The binder covered a patch on a flowering-plant glutaredoxin where a loop carrying a tyrosine runs into a helix that begins with a proline and a phenylalanine. These rings and a nearby valine offered a largely nonpolar surface, bordered by a lysine and two aspartates.

Target sequence: MSLAKAKEIVSGNPVAVFSKTYCPFCVSVKDLLSKLGATFKAVELDSEKDGSEIQAALAEWTGQRTVPNVFIGRKHIGGCDATTALHREGKLLPLLTEAGAIAKTSTA

Starting binder, an 83-residue helical minibinder: SIEELIKIIRNYFEEIKRLVKLQGDKEFVKKIEEELEDIEKNFEAMLKFGPKFFSEERQYQIFQGAPDALEKLLNRVKEKLNQ

Structure prediction before any mutation:
């Protein structure tokens, strides 16, 4: 079941990013998370055999059809705009820290 | 090079669009066209904004994702035509 698979990924990882390899906004979000030292699980939907089914399940579950589709601490954050806005407001790093996503020895 | 990847990507777009026109199954065609449009939208965004926001290395990485996705799509269209 694609919805169960999506929920399992979200619950099993401090940060889950549903992504496509050719998507520049997805790369921007992953780069931002990496620069902040966050550990995250990226699911490249264009590489998954059931990727379109997972994307449809995410849309039904969250109301968001697009990638990047970001979850932090099992909370639906949104896409690139939402994640970037949290960063500009100084709220992204605290959320990542609360979720347990910040690696102790990350290199900027 | 990025220029070579861009040419490869454009050739994939042209071939898929040509072959899809040969297919009479309208539901299949719609599905392929939706997936192609998603890839094309991201490709055009990279052409327009990529140099502003990404290093050449990162631009190459992103462009390199499109041929794999397009090849899978092309193979699905070719397989359908052989049925």

From the binder's second helix, Ile39, Asn42 and Met46 lay against the target's Tyr22 to Pro24 stretch, while Asp38 formed a salt bridge with target Lys20 and a hydrogen bond to Tyr22. Binder Phe54, in a loop, also met Pro24. From the binder's third helix, Ile62 spanned target Tyr22, Pro24 and Val27, Ala69 touched Tyr22, Arg58 reached Val27 and Asp31, and Lys72 hydrogen-bonded to the backbone of Asp46.

All structures and binding outcomes here were computed, with no affinity measurements behind them. Each design was made by swapping residues in the running best.

## Design 1: A45V

For the A45V variant, binding was expected to be stronger than the starting design's. Ala45, on the binder's second helix, had only grazed target Pro24, whereas valine rested against the ring. Its extra methyl groups probably filled a small nonpolar gap. This design became the running best.

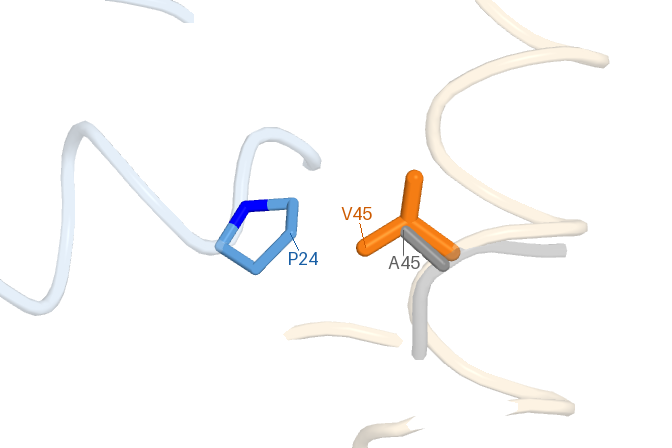
A45V beside target Pro24, with the old side chain in gray, the new one in orange and the target in blue. Only one of the repeated predictions is pictured each time, with dashes for its possible hydrogen bonds; only those that persist from model to model count as bonds in the text.

## Design 2: F54L, A66L, A69R

With F54L, A66L and A69R, the binder was predicted to bind more weakly than the running best. Binder Leu54 added Val27 and Ser28 to its target contacts, Leu66 pressed on Tyr22, and Arg69 formed a hydrogen bond to Thr21 and a salt bridge with Asp46. Binder Lys72 lost its bond to Asp46. The new contacts may not have repaid the cost of crowding Tyr22 or stripping water from an arginine. The swaps were dropped.

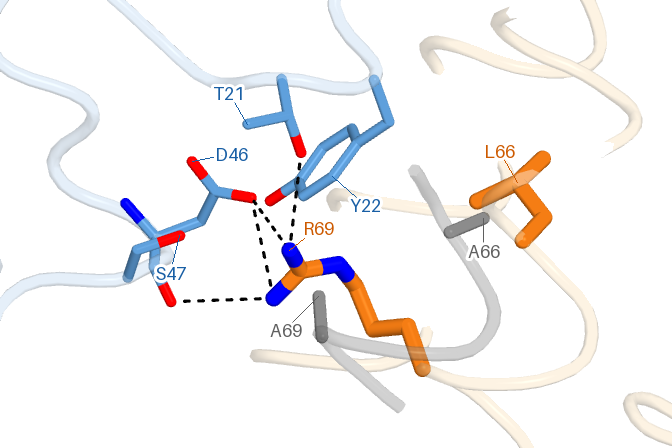
A69R and A66L with target Thr21, Tyr22, Asp46 and Ser47.

## Design 3: I39V, F53M, A69F

The prediction for I39V, F53M and A69F was affinity-enhancing. Binder Met53 reached target Phe25, where Phe53 had made no lasting contact, and binder Phe69 covered Asp46 as well as Tyr22. Binder Val39 stayed on Tyr22. Elsewhere in the binder, Val45 gained target Phe25 and the Gly65 backbone bonded to Thr21, while Lys72 lost its hydrogen bond. Broader nonpolar coverage plausibly helped, though no swap could be credited alone. All three were carried forward.

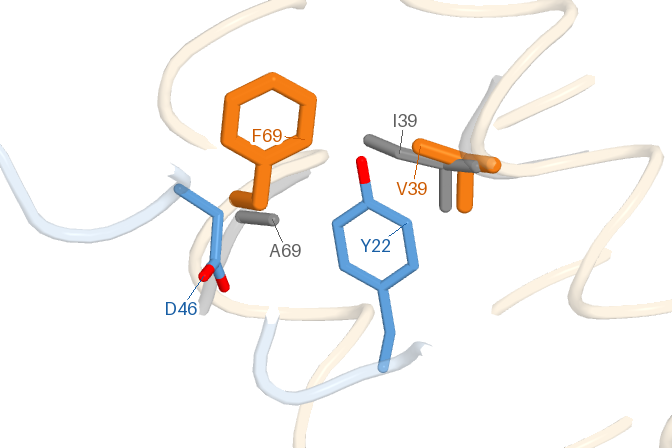
A69F and I39V with target Tyr22 and Asp46.

## Design 4: K17E, K41R, G65A, R76L

Swapping in K17E, K41R, G65A and R76L left a binder predicted to be about equally good. On the third helix, Ala65 traded glycine's backbone hydrogen bond to target Thr21 for packing against Thr21 and Tyr22. The other positions stayed off the interface. Either the trade was even or the swaps offset one another, and the running best was unchanged.

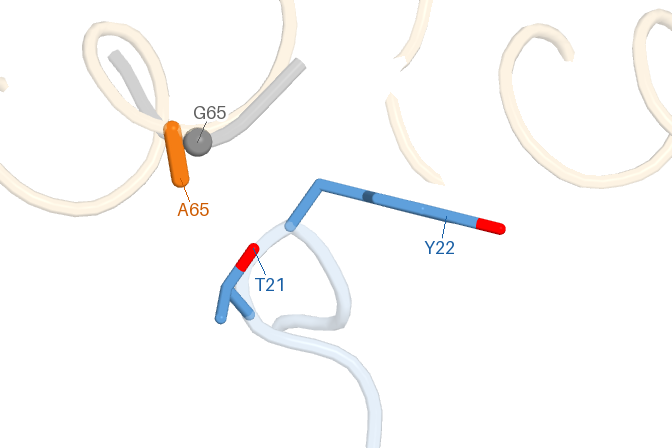
G65A with target Thr21 and Tyr22.

## Design 5: A66Q

For the binder carrying A66Q, modelled association was strongly disfavored relative to the running best. Ala66, on the third helix, had only brushed target Tyr22. Glutamine leaned on that ring, and binder Gly65 lost its bond to target Thr21. This lone swap suggested that a long, polar side chain fitted poorly in a space suited to alanine, which was retained.

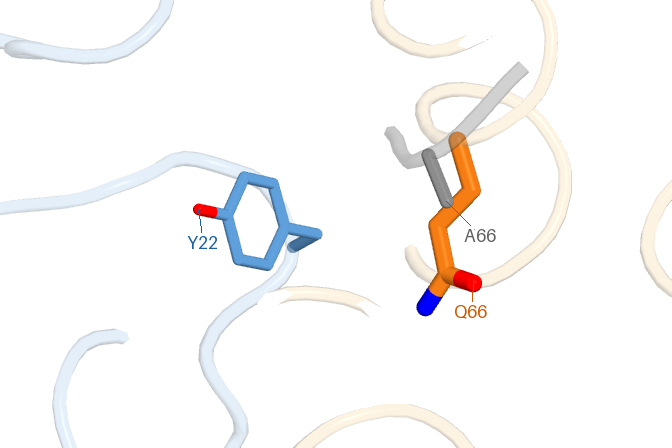
A66Q beside target Tyr22.

## Design 6: N42L, F54R, R58F, K72Q

For the N42L, F54R, R58F and K72Q variant, predicted affinity declined sharply. The binder could not be placed reliably, so its new contacts were unknown. Previously, its Asn42 had lain along target Tyr22, Cys23 and Pro24, Phe54 had covered Pro24 and Val27, Arg58 had paired with Asp31, and Lys72 had been marginal. Putting a charge at the nonpolar site of Phe54 was one possible cause. None of the swaps was kept.

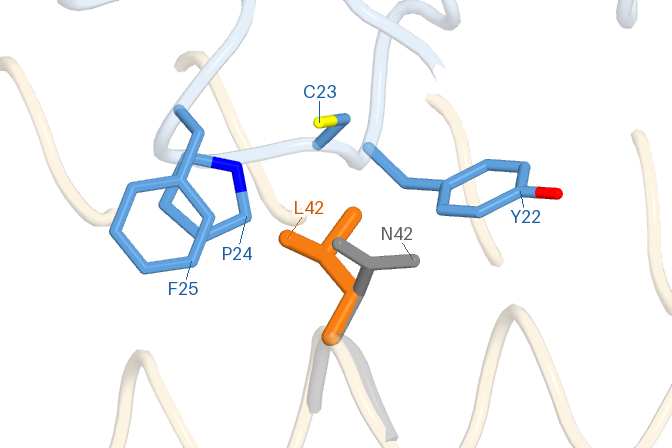
N42L, laid onto the earlier design's pose, with target Tyr22, Cys23, Pro24 and Phe25.

## Design 7: F54W, I62Y, F69T

With F54W, I62Y and F69T, binding was expected to be far weaker than the running best's. Each new side chain hydrogen-bonded to the target: Trp54 to Ser28, Tyr62 to the Tyr22 backbone, and Thr69 to Thr21 and Asp46. However, position 62 left target Val27, and position 69 no longer packed against Asp46. Interface hydrogen bonds largely replace bonds to water, so they may not have offset the lost packing. The design was set aside.

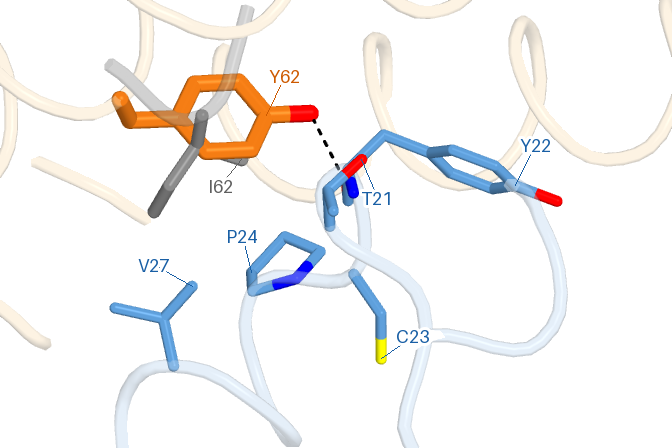
I62Y with target Thr21, Tyr22, Cys23, Pro24 and Val27.

## Design 8: V20L, F43H, E44Q

The binder with V20L, F43H and E44Q was computed to bind about as strongly as the running best, which stayed in place. These positions, on the first and second helices, had no persistent target contact before or after. The bond from binder Gly65 to target Thr21 disappeared without evident cost, suggesting that its loss alone did not explain the large declines in other designs.

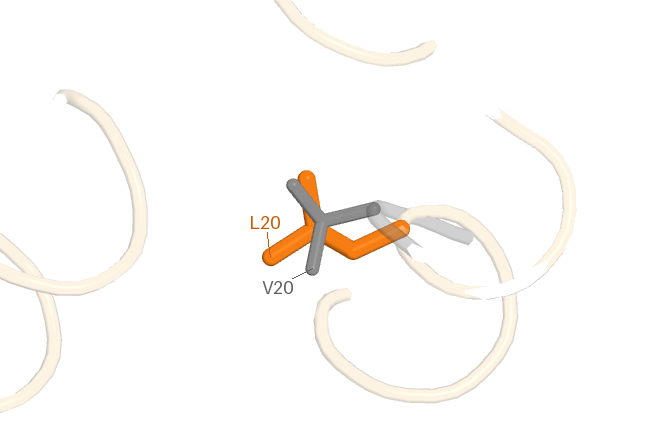
V20L, with no target residue near enough to be drawn.

## Design 9: L5A, V39I, Y60F

Together, L5A, V39I and Y60F were predicted to be strongly affinity-reducing. Binder Ile39 met target Tyr22 as valine had, and positions 5 and 60 remained off the interface. Yet binder Arg58 slipped off target Val27, and binder Ile62 off Tyr22. Shortening Leu5 may have disturbed how the helices sat together, but the contacts did not single out a cause. The swaps were discarded.

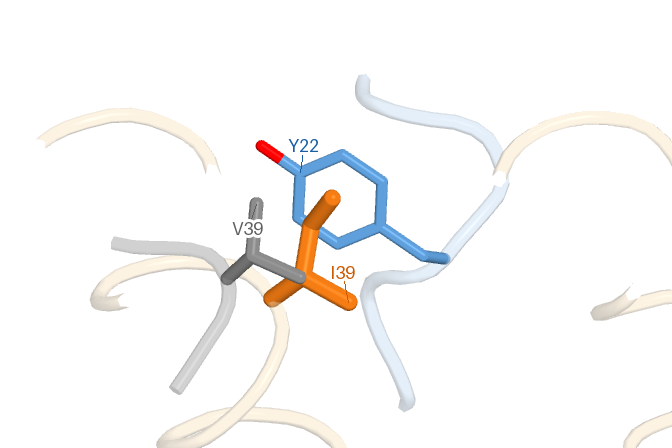
V39I beside target Tyr22.

## Design 10: R58Q

Swapping in R58Q gave a binder modelled as roughly equal to the running best. Arg58, on the third helix, had rested on target Val27 and formed a salt bridge with Asp31, while glutamine simply hydrogen-bonded to Asp31. A neutral polar partner apparently sufficed at this edge, where water may weaken the pull between charges. Arg58 was retained.

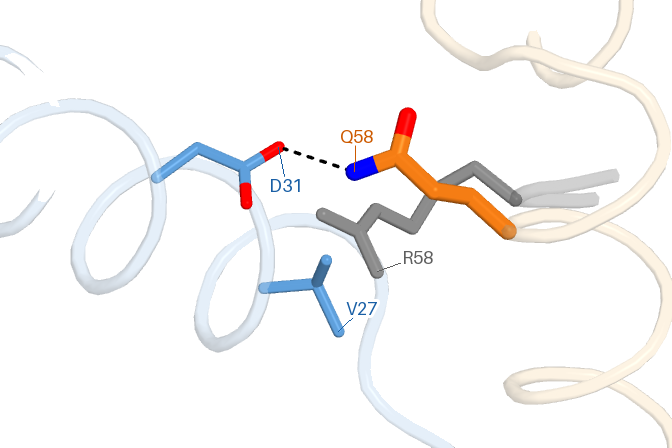
R58Q with target Val27 and Asp31.

## Design 11: F54V, R58Y, F69Y

For the binder carrying F54V, R58Y and F69Y, computed association was heavily disfavored. The smaller Val54 reached target Val27 but no longer Pro24. Binder Tyr58 lay against Val27 and Asp31 without a salt bridge, and binder Tyr69 kept Tyr22 but lost Asp46. Each swap thus gave up an interaction, and any of them could have contributed. None was carried forward.

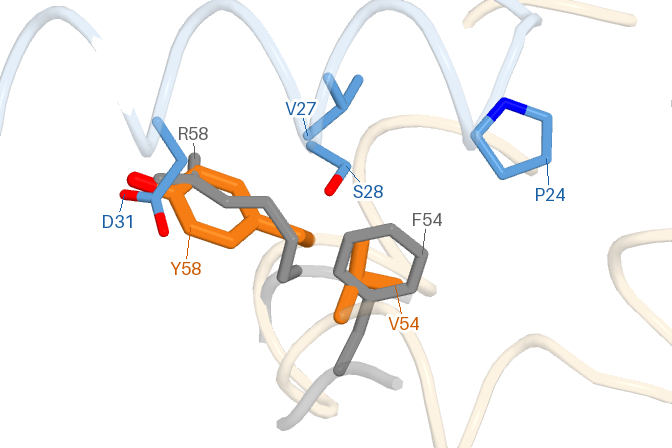
F54V and R58Y with target Pro24, Val27, Ser28 and Asp31.

## Design 12: K17R, Q23E, E40F, A66I

For the K17R, Q23E, E40F and A66I variant, predicted affinity fell steeply. Binder Ile66 only skimmed target Tyr22, as alanine had, and the other swapped residues lay off the interface, so the contacts explained little. A poor fit for branched isoleucine in the helix would be consistent with A66Q, but remained an inference. The running best stood.

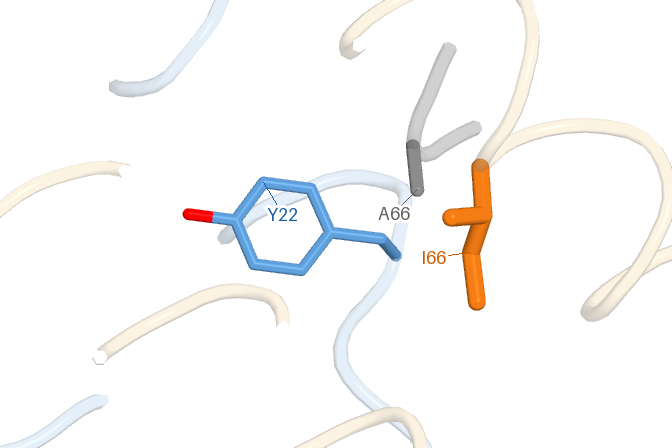
A66I beside target Tyr22.

## Design 13: K31R, V45M, I62L, F69V

With K31R, V45M, I62L and F69V, binding was expected to be much weaker than the running best's. Binder Met45, Leu62 and Val69 kept their predecessors' partners, and Leu62 gained target Cys23 as binder Asn42 lost it. Position 31 gave up a faint touch on target Ser52. Such similar contacts hardly accounted for the decline, though side chains of different shape can touch the same residues and fit less snugly. The swaps were dropped.

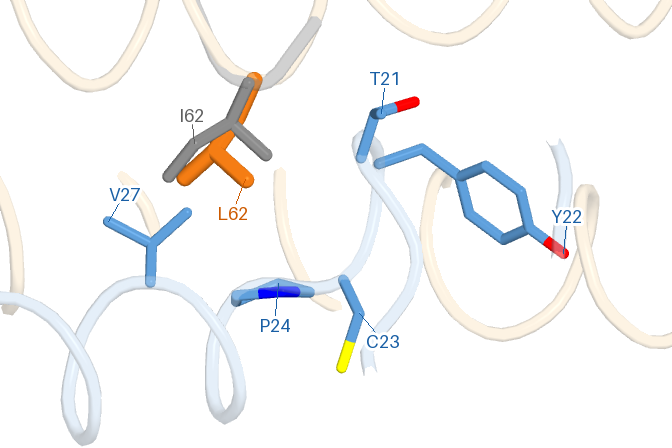
I62L with target Thr21, Tyr22, Cys23, Pro24 and Val27.

## Design 14: K31I, F54S, I62T

The binder with K31I, F54S and I62T was predicted to bind far more weakly than the running best. Binder Ser54 lost phenylalanine's hold on target Pro24 and Val27, and binder Thr62 kept Pro24 but released Tyr22 and Val27. Position 31 had been peripheral. The small polar side chains probably left the nonpolar center of the patch poorly covered, and the design was not kept.

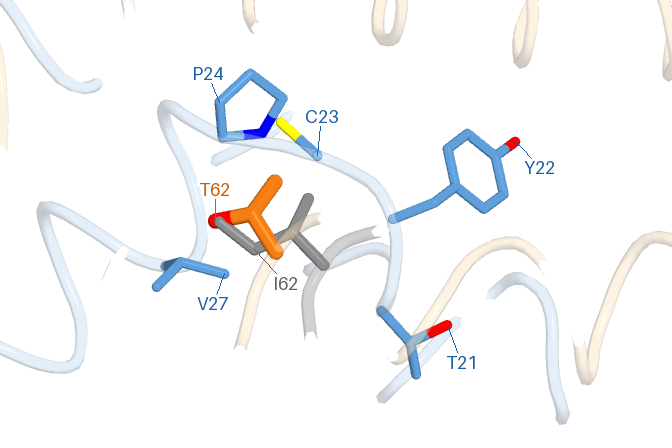
I62T with target Thr21, Tyr22, Cys23, Pro24 and Val27.

## Design 15: I16V, K26E, G65A, P67V

The computed effect of I16V, K26E, G65A and P67V was affinity-enhancing. Of these binder residues only Ala65 touched the target, again replacing a backbone hydrogen bond with packing against Thr21 and Tyr22. Since G65A had brought no net gain in design 4, the accompanying swaps seemed to matter. Glycine and proline both tend to destabilize helices, so replacing them together may have steadied the third helix. All four swaps entered the running best.

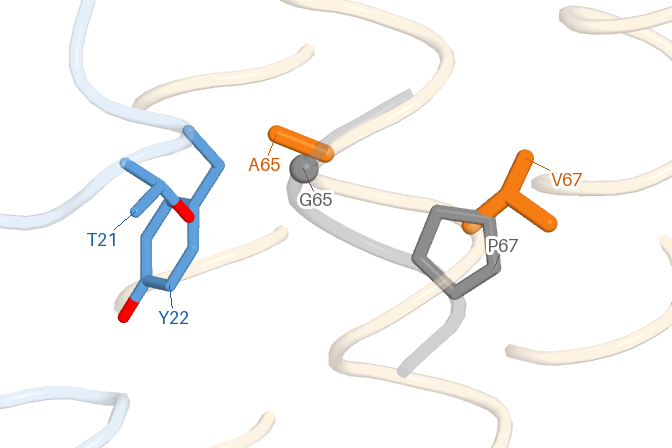
G65A and P67V with target Thr21 and Tyr22.

## Design 16: D38N, M53E, R58Q, A66G

Swapping in D38N, M53E, R58Q and A66G left a binder predicted to be far weaker, with no dependable placement on the target. Binder Asp38 had paired with target Lys20, and binder Met53 had covered Pro24 and Phe25. Removing the charge from the first site and adding one at the second could both have hurt, and Gly66 may have loosened the helix. R58Q alone had been tolerated earlier. The swaps were discarded.

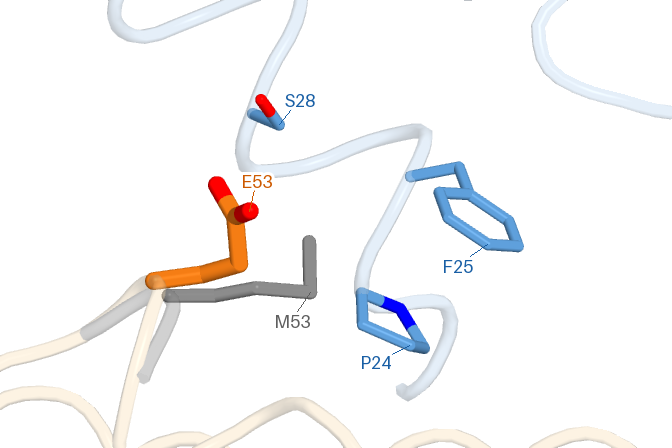
M53E, laid onto the earlier design's pose, with target Pro24, Phe25 and Ser28.

## What the predictions favored

Design 15 was the best overall, with far stronger predicted binding than the start and a confidently modelled interface. It carried I16V, K26E, I39V, A45V, F53M, G65A, P67V and A69F.

Final sequence: SIEELIKIIRNYFEEVKRLVKLQGDEEFVKKIEEELEDVEKNFEVMLKFGPKMFSEERQYQIFQAAVDFLEKLLNRVKEKLNQ

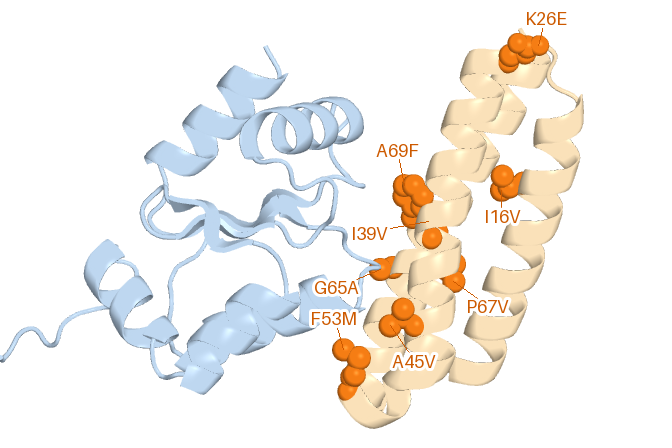
The final complex, with the target in pale blue, the binder in pale orange and side chains that differ from the start as orange spheres.

The predictions favored close, mostly nonpolar coverage of target Tyr22, Pro24, Phe25 and Val27. Around Tyr22, the binder placed branched aliphatic residues at 39 and 62, alanine at 65 and phenylalanine at 69. Its Val45 and Met53 covered Pro24 and Phe25, Met46 added to Pro24, and the large ring of Phe54 bridged Pro24 and Val27. Among the swaps kept, only A45V was tested alone.

Binder Asn42 lay along the target from Tyr22 to Pro24, and polar partners lined the rim: binder Asp38 for target Lys20, and arginine or glutamine at 58 for target Asp31. The favored third helix kept alanine at 66 and had neither glycine at 65 nor proline at 67.

The clearest thing to avoid was glutamine at 66. Combined swaps also argued against other replacements there, against charges at 53 or 54, and against smaller, more polar or reshaped side chains at 54, 62 and 69. On this surface, the predictions favored preserving a snug nonpolar fit over adding hydrogen bonds.